Designing a nanobody against a thioredoxin domain-containing protein

Our target is a thioredoxin domain-containing protein from Rhodosorus marinus.

Target sequence: MYSFVNGVGFESRRGGVAKRERRARFTVVEAVRSLKDADFEESVLKAEKPVLVDFYATWCGPCKLLSPLVDWAGREYKDSLEVYKVNIDEETEYVKMFNISALPHLVLFHNGKDKMHVTGLLKKGELAKQLEEHLQN

Starting nanobody, numbered sequentially along the chain: QVQLVESGGGLVQAGDSLRLSCAASGRTDSLLVMGWFRQAPGKERERVASILLDDGLTDYADSVKGRFTISRDNAKRTLYLQMNTLKPEDTAVYYCAAVDSDQKQYWGQGTQVTVSS

Co-folded model of the target and the binder:
Amino acid sequence: MYSFVNGVGFESRRGGVAKRERRARFTVVEAVRSLKDADFEESVLKAEKPVLVDFYATWCGPCKLLSPLVDWAGREYKDSLEVYKVNIDEETEYVKMFNISALPHLVLFHNGKDKMHVTGLLKKGELAKQLEEHLQN
Amino acid sequence: QVQLVESGGGLVQAGDSLRLSCAASGRTDSLLVMGWFRQAPGKERERVASILLDDGLTDYADSVKGRFTISRDNAKRTLYLQMNTLKPEDTAVYYCAAVDSDQKQYWGQGTQVTVSS
Repeated sequence: MYSFVNGVGFESRRGGVAKRERRARFTVVEAVRSLKDADFEESVLKAEKPVLVDFYATWCGPCKLLSPLVDWAGREYKDSLEVYKVNIDEETEYVKMFNISALPHLVLFHNGKDKMHVTGLLKKGELAKQLEEHLQN
Repeated sequence: QVQLVESGGGLVQAGDSLRLSCAASGRTDSLLVMGWFRQAPGKERERVASILLDDGLTDYADSVKGRFTISRDNAKRTLYLQMNTLKPEDTAVYYCAAVDSDQKQYWGQGTQVTVSS
């Protein structure tokens, strides 16, 4: 059973909220968006483009270390891939449906199906290779 | 087997700079990523910065962007955190962390950084 810290949503600095926030101004917000169970079917399963989903928890140290790789993928493949993240403590429906039991966990979805699962950290070149094998189709 | 040992912490005044070092020893060739975390009293441990070891991609917590820089010296197997323009809210125990290709996590013992007003 996972321990719990909510890491999704917007953040503000103490005493100096440049706010939220114009949403698209933050690189982190622009690169990878948080996804709720209510939006998963439309944004992921019914999406026309392949979708990479980063299943994470805020208590997962390796998940936090994976973020530069996931952000890179969103930028590198921006024309052929959508990227989202899902906090498994807050959103449980699809975590259960796709048997997400170890973190970090990446899943590539296309045409409503989970095409690729990666558990754990990997090198950028290996992620690129696996993505490109699926994106070429 | 990887061992991580932090150094460079101390007491400084707001606005000062400090450089933390993390010496890695043992079987370091299998490491995929290294990073710095910090934990202030009564708070959860948070990631400060990380660097992917294969190509040097870095990432930072919003609270330290523009002030802190993570880097490494491959020859000495040392990870650094350059901390500029320190603020009292940067006061914490700073931990070096690494993850290898077998997904094993390694943590140092931590080094205290205290920033006085």

All the structures here, and all the effects on binding, come from computer prediction rather than from experiments at the bench.

Variant 1. We begin with V33→I + Q103→G, in the binder's CDR1 and CDR3. The starting design, our current lead, has no reliable placement on the target, so we cannot say what either old residue touches. The pair ranks lower. Isoleucine adds a carbon and glycine removes a side chain, but the variant is also unsettled on the target, and we cannot tell which swap is responsible.

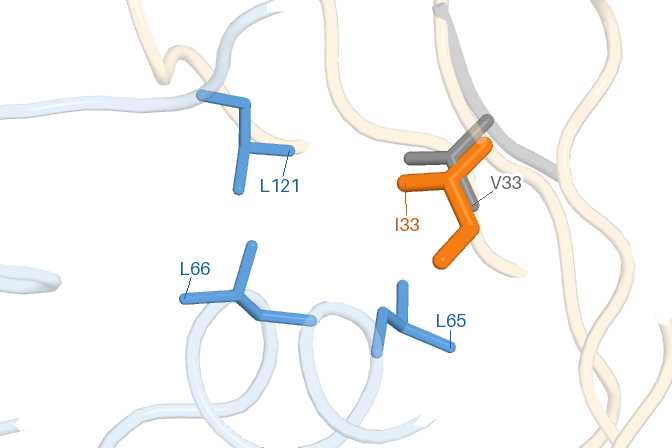
V33→I near the target's L65, L66 and L121, with the old side chain in gray, the new one in orange and target residues in blue. Each close-up shows one of several predicted models, with close polar atoms joined by dashes; the description keeps to bonds found in a majority of the models.

Variant 2. Next comes V99→L in CDR3, where the valine has no known partner. The predicted effect is negative. Leucine keeps the hydrophobic character and reaches farther, yet no trustworthy pose emerges to show why that costs anything.

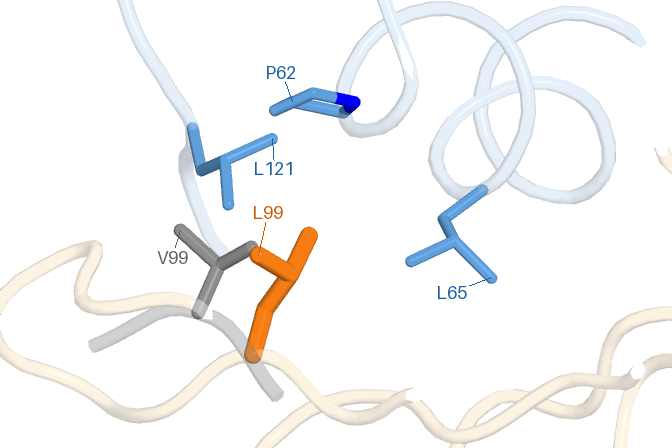
V99→L beside the target's P62, L65 and L121.

Variant 3. Now we move to CDR2 with S50→K, replacing a serine whose contacts are uncertain. This swap is expected to reduce affinity. A long, positive side chain needs more room than a small hydroxyl, though without a dependable complex, crowding is only a guess.

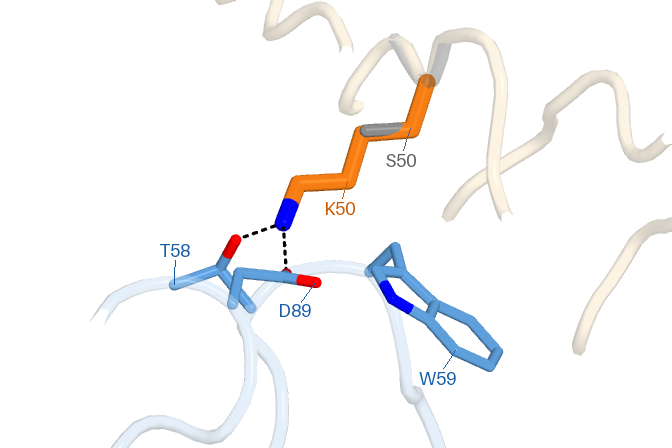
S50→K with the target's T58, W59 and D89, the old binder laid onto the new pose.

Variant 4. With Q103→H, a CDR3 glutamine that has no assigned contacts becomes an aromatic ring. The variant ranks below the current lead. Its placement stays uncertain, so contacts offer no explanation.

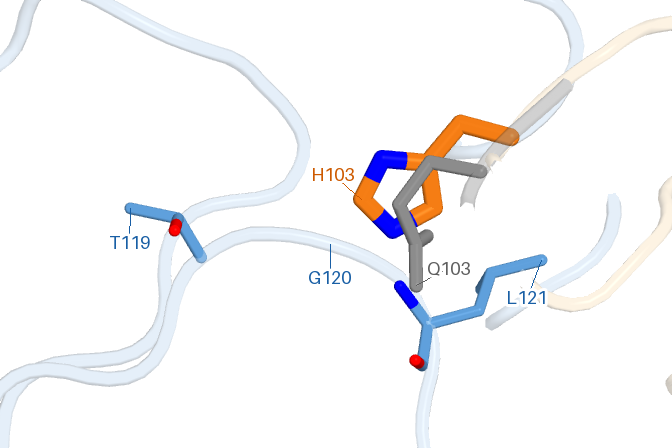
Q103→H near the target's T119, G120 and L121.

Variant 5. Here we have D54→E + L57→V, both in CDR2 and neither with an established partner. Together they are expected to reduce affinity. One lengthens an acid and the other shortens a hydrophobic side chain; the model still finds no firm pose, and their effects cannot be separated.

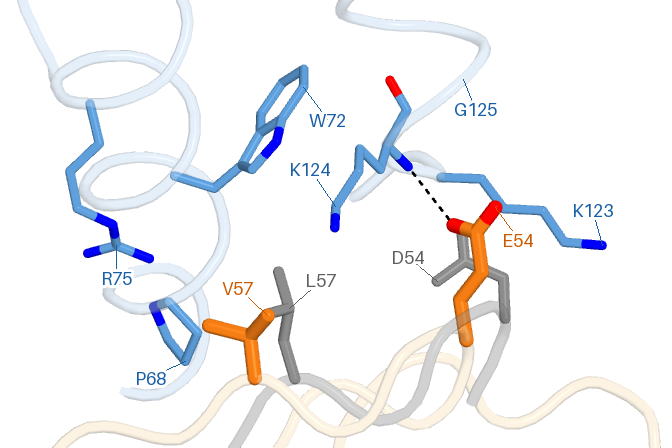
D54→E + L57→V, with the target's P68, W72, R75, K123 and K124.

Variant 6. We return to the CDR3 glutamine, its partners still unknown, with Q103→K. The predicted effect is negative. Adding a positive charge here does not settle the binder onto the target, and we have no contacts to interpret.

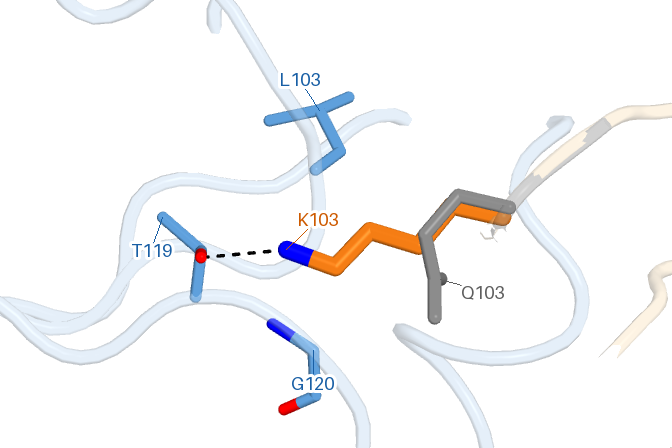
Q103→K with the target's L103, T119 and G120, the old binder laid onto the new pose.

Variant 7. L52→I changes only the branching of a CDR2 side chain whose neighbors we cannot yet assign. It ranks lower. Branching next to the backbone can alter how a residue fits, but the pose remains too doubtful to confirm that.

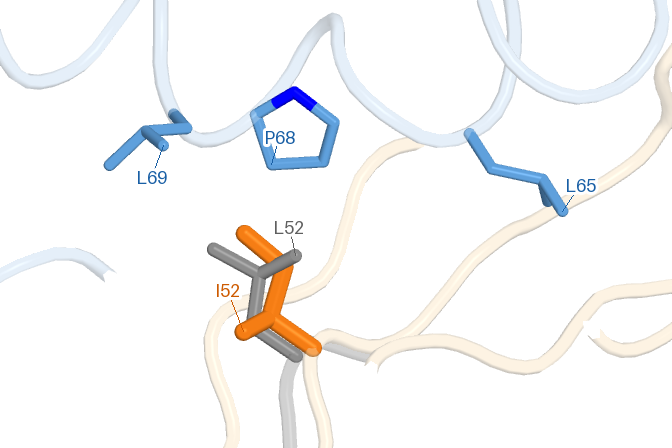
L52→I beside the target's L65, P68 and L69.

Variant 8. Now consider V99→A + Q103→A, which trims two CDR3 residues, both without defined contacts, to methyl groups. The modelled interface improves, and this becomes the current lead. We have a credible pose for the first time, with both alanines resting against the target's P62. Small nonpolar side chains plausibly let the loop approach this proline, which would fit the lower ranking of leucine at 99 and of histidine and lysine at 103. Glycine at 103 came with another swap and tells us little. Neither alanine is tested alone, so the credit belongs to the pair.

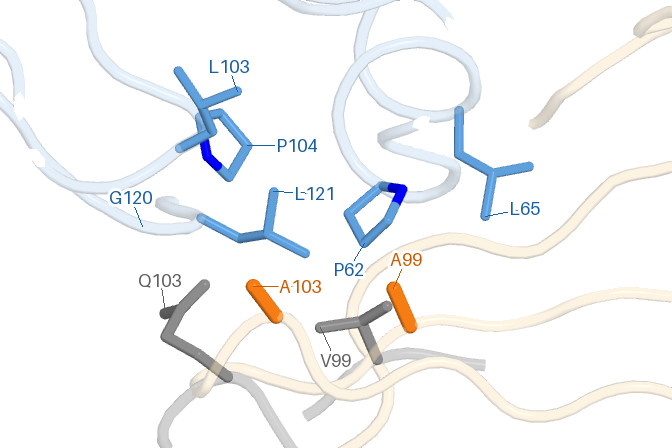
V99→A + Q103→A among the target's P62, L65, L103, P104, G120 and L121.

Variant 9. At the base of CDR3 we try A97→Y, where the alanine only grazes the target's L65. The modelled interface deteriorates sharply. The binder no longer has a reliable placement, probably because a tyrosine ring needs far more space than this position offers.

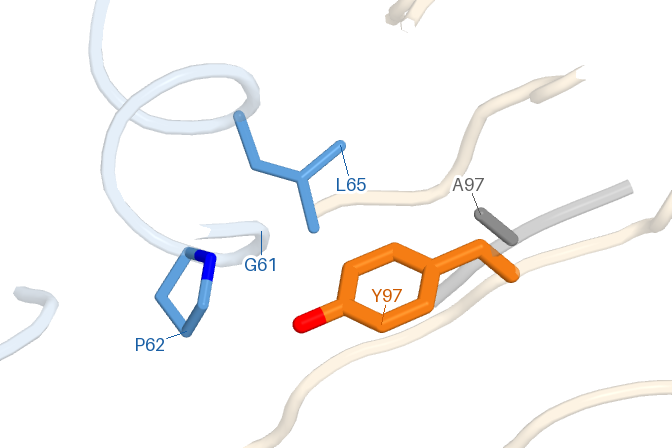
A97→Y near the target's G61, P62 and L65.

Variant 10. Staying in CDR3, S101→R replaces a serine that brushes the target's L121. This is expected to enhance affinity greatly, and we carry it forward. The arginine forms a salt bridge with the target's E126, while its backbone hydrogen bonds to the backbone of L121. Elsewhere, the binder's V33 now lies against L121, and its R47 hydrogen bonds to the backbone of the target's K64. The likely reason is that a long, positive side chain reaches an acid that serine cannot, anchoring the loop and helping the rest of the binder settle.

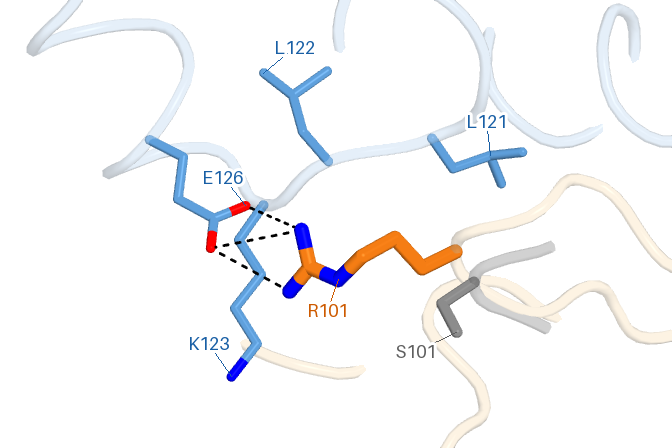
S101→R with the target's L121, L122, K123 and E126.

Variant 11. Next is G35→F + L57→Y. The CDR1 glycine makes glancing contact with the target's L65, and the CDR2 leucine leans on its W72. The pair ranks far below the current lead. The pose becomes unreliable, so no new contacts can be assigned. Crowding is plausible, especially where a ring replaces glycine, but either swap could be the cause.

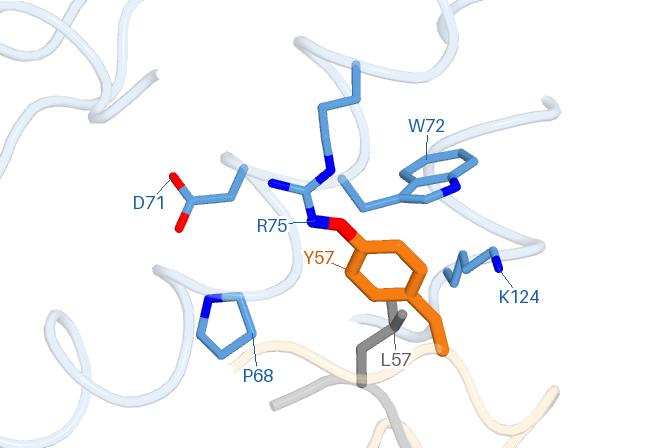
L57→Y with the target's P68, D71, W72, R75 and K124.

Variant 12. Q105→D alters a CDR3 glutamine that sits against the target's G61 and P62. The predicted effect is positive, and the aspartate joins the current lead. It keeps the contact with P62, gives up G61, and makes no new salt bridge or hydrogen bond to the target. A shorter side chain may fit more easily beside the proline, but the contacts do not really explain the gain.

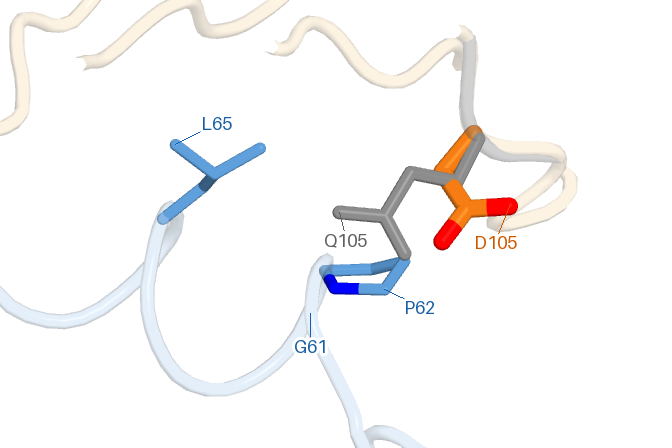
Q105→D beside the target's G61, P62 and L65.

Variant 13. We revisit CDR3 with A99→I, where the alanine nestles against the target's P62. A large drop in affinity is predicted. The model can no longer place the binder with confidence. This time position 99 changes alone, and the result agrees with the earlier valine and leucine: there appears to be room for a methyl group and little more.

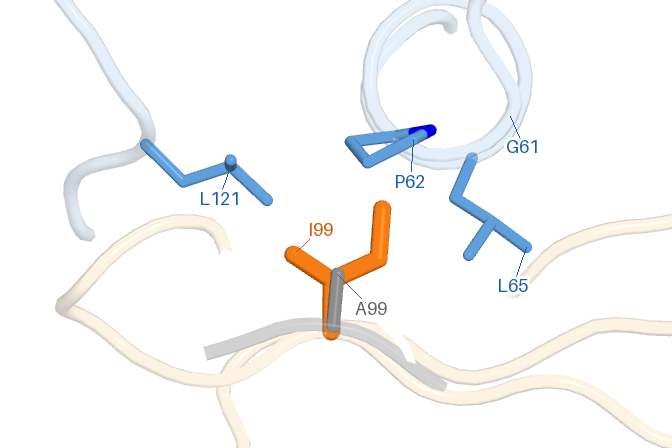
A99→I with the target's G61, P62, L65 and L121, the variant laid onto the earlier design's pose.

Variant 14. Now take S50→R. In the current lead, this CDR2 serine hydrogen bonds to the backbone of the target's L65 and fits against L65 and P68. The modelled interface deteriorates badly, and no dependable pose remains. Lysine also ranked lower here, so we can infer that this close approach to the helix suits a short hydroxyl better than a long, charged chain.

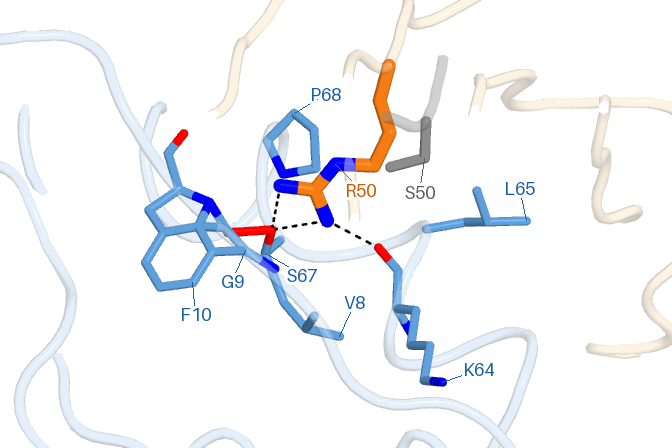
S50→R with the target's K64, L65, S67 and P68, along with V8, G9 and F10.

Variant 15. G35→I + D105→S changes the CDR1 glycine that skims the target's L65 and the CDR3 aspartate that contacts its P62. The combination ranks much lower. Again the placement becomes uncertain. Both variants that enlarge the binder's G35 fare poorly, hinting at a tight space, but each carries a second swap, and losing the aspartate may matter here too.

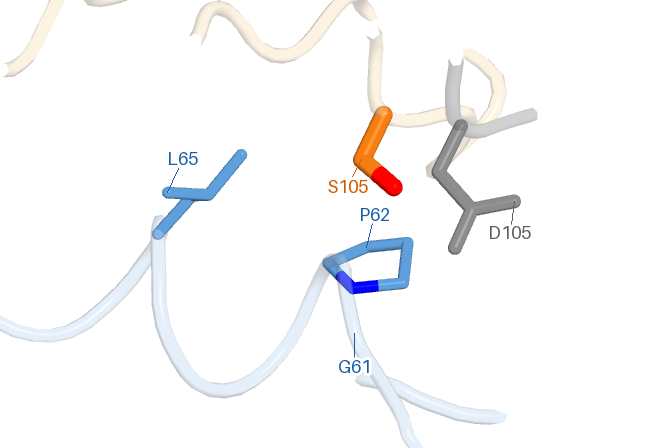
D105→S near the target's G61, P62 and L65.

Variant 16. With L57→F we change only the CDR2 leucine, which lies against the target's W72 and K124. This is expected to reduce affinity substantially. The phenylalanine keeps W72, trades K124 for P68, and the binder's D54 gains a hydrogen bond to the backbone of the target's K124. But look at the cost: the binder's R47 loses its hydrogen bond to the target's S67, and its S50 loses both hydrogen bonding and packing with the target's L65. The ring seems to shift the binder off its anchors on the helix. Tyrosine and valine also appeared in lower-ranked pairs, consistent with leucine being the best fit among those tried.

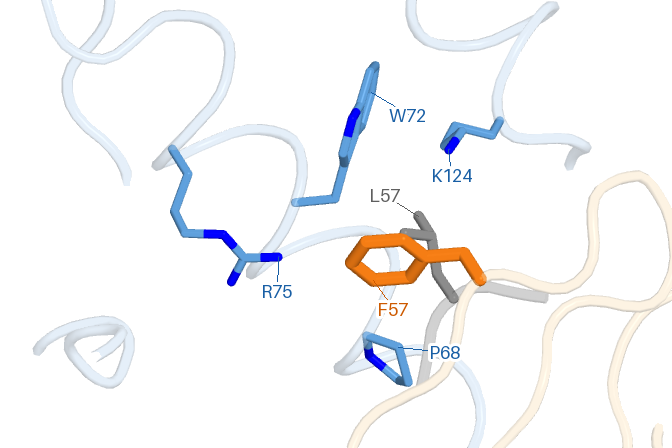
L57→F with the target's P68, W72, R75 and K124.

Variant 17. Here the swaps are D54→Q + R101→K. The CDR2 aspartate rests on the target's K123, and the CDR3 arginine holds its E126 and the backbone of its L121. The predicted effect is strongly negative. Glutamine still touches K123 and lysine keeps the backbone hydrogen bond, but the salt bridge to E126 disappears. The binder also loses the hydrogen bond from R47 to the target's K64 backbone and the salt bridge from D55 to the target's K124. Lysine may lack arginine's reach, and removing an acid beside target lysines may hurt as well; we cannot divide the loss between them.

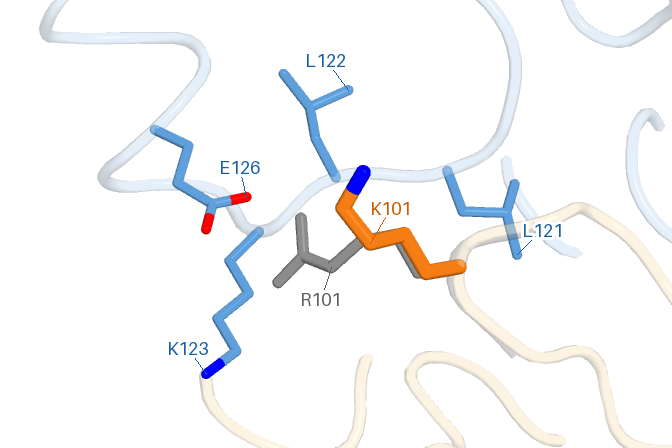
R101→K with the target's L121, L122, K123 and E126.

The best design overall is therefore variant 12, carrying V99→A + S101→R + Q103→A + Q105→D, all in CDR3. It ranks far above the start, and its predicted interface is confident.

Final nanobody: QVQLVESGGGLVQAGDSLRLSCAASGRTDSLLVMGWFRQAPGKERERVASILLDDGLTDYADSVKGRFTISRDNAKRTLYLQMNTLKPEDTAVYYCAAADRDAKDYWGQGTQVTVSS

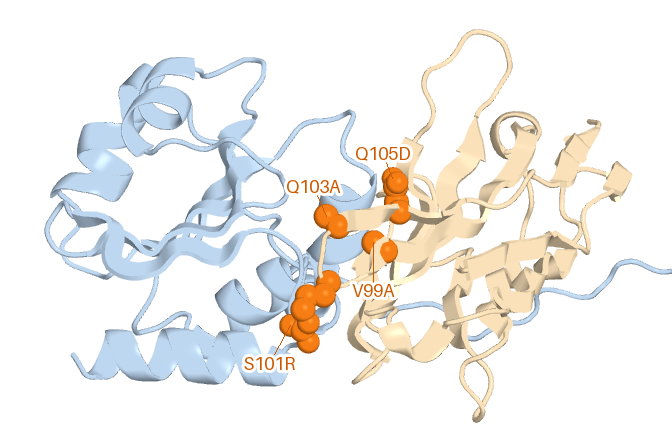
The whole final complex, with the target in pale blue, the binder in pale orange and the side chains that differ from the start as orange spheres.

So what does this target want? Around its P62, the predictions favor compact binder side chains: alanines at 99 and 103, and aspartate at 105. Toward its L121 and E126, they favor arginine at binder position 101, combining a backbone hydrogen bond with a salt bridge.

The rest of the modelled interface is inherited from the start. The binder's L32, V33, F37, L52 and L57 supply hydrophobic contact with the target's L65, L66, P68, L69, W72, L121 and L122. The binder's R47, S50 and D59 hydrogen bond along the target helix at K64, L65 and S67, although D59 also sits near the like-charged target residue D71. The binder's acidic D54 and D55 meet the target's K123 and K124, with D55 forming a salt bridge.

The predictions argue against bulk at binder positions 97 and 99, and possibly 35, against long basic side chains at 50, and against aromatic rings at 57. They favor a binder that stays small where it comes closest to the target helix and uses a long side chain to reach the target's E126.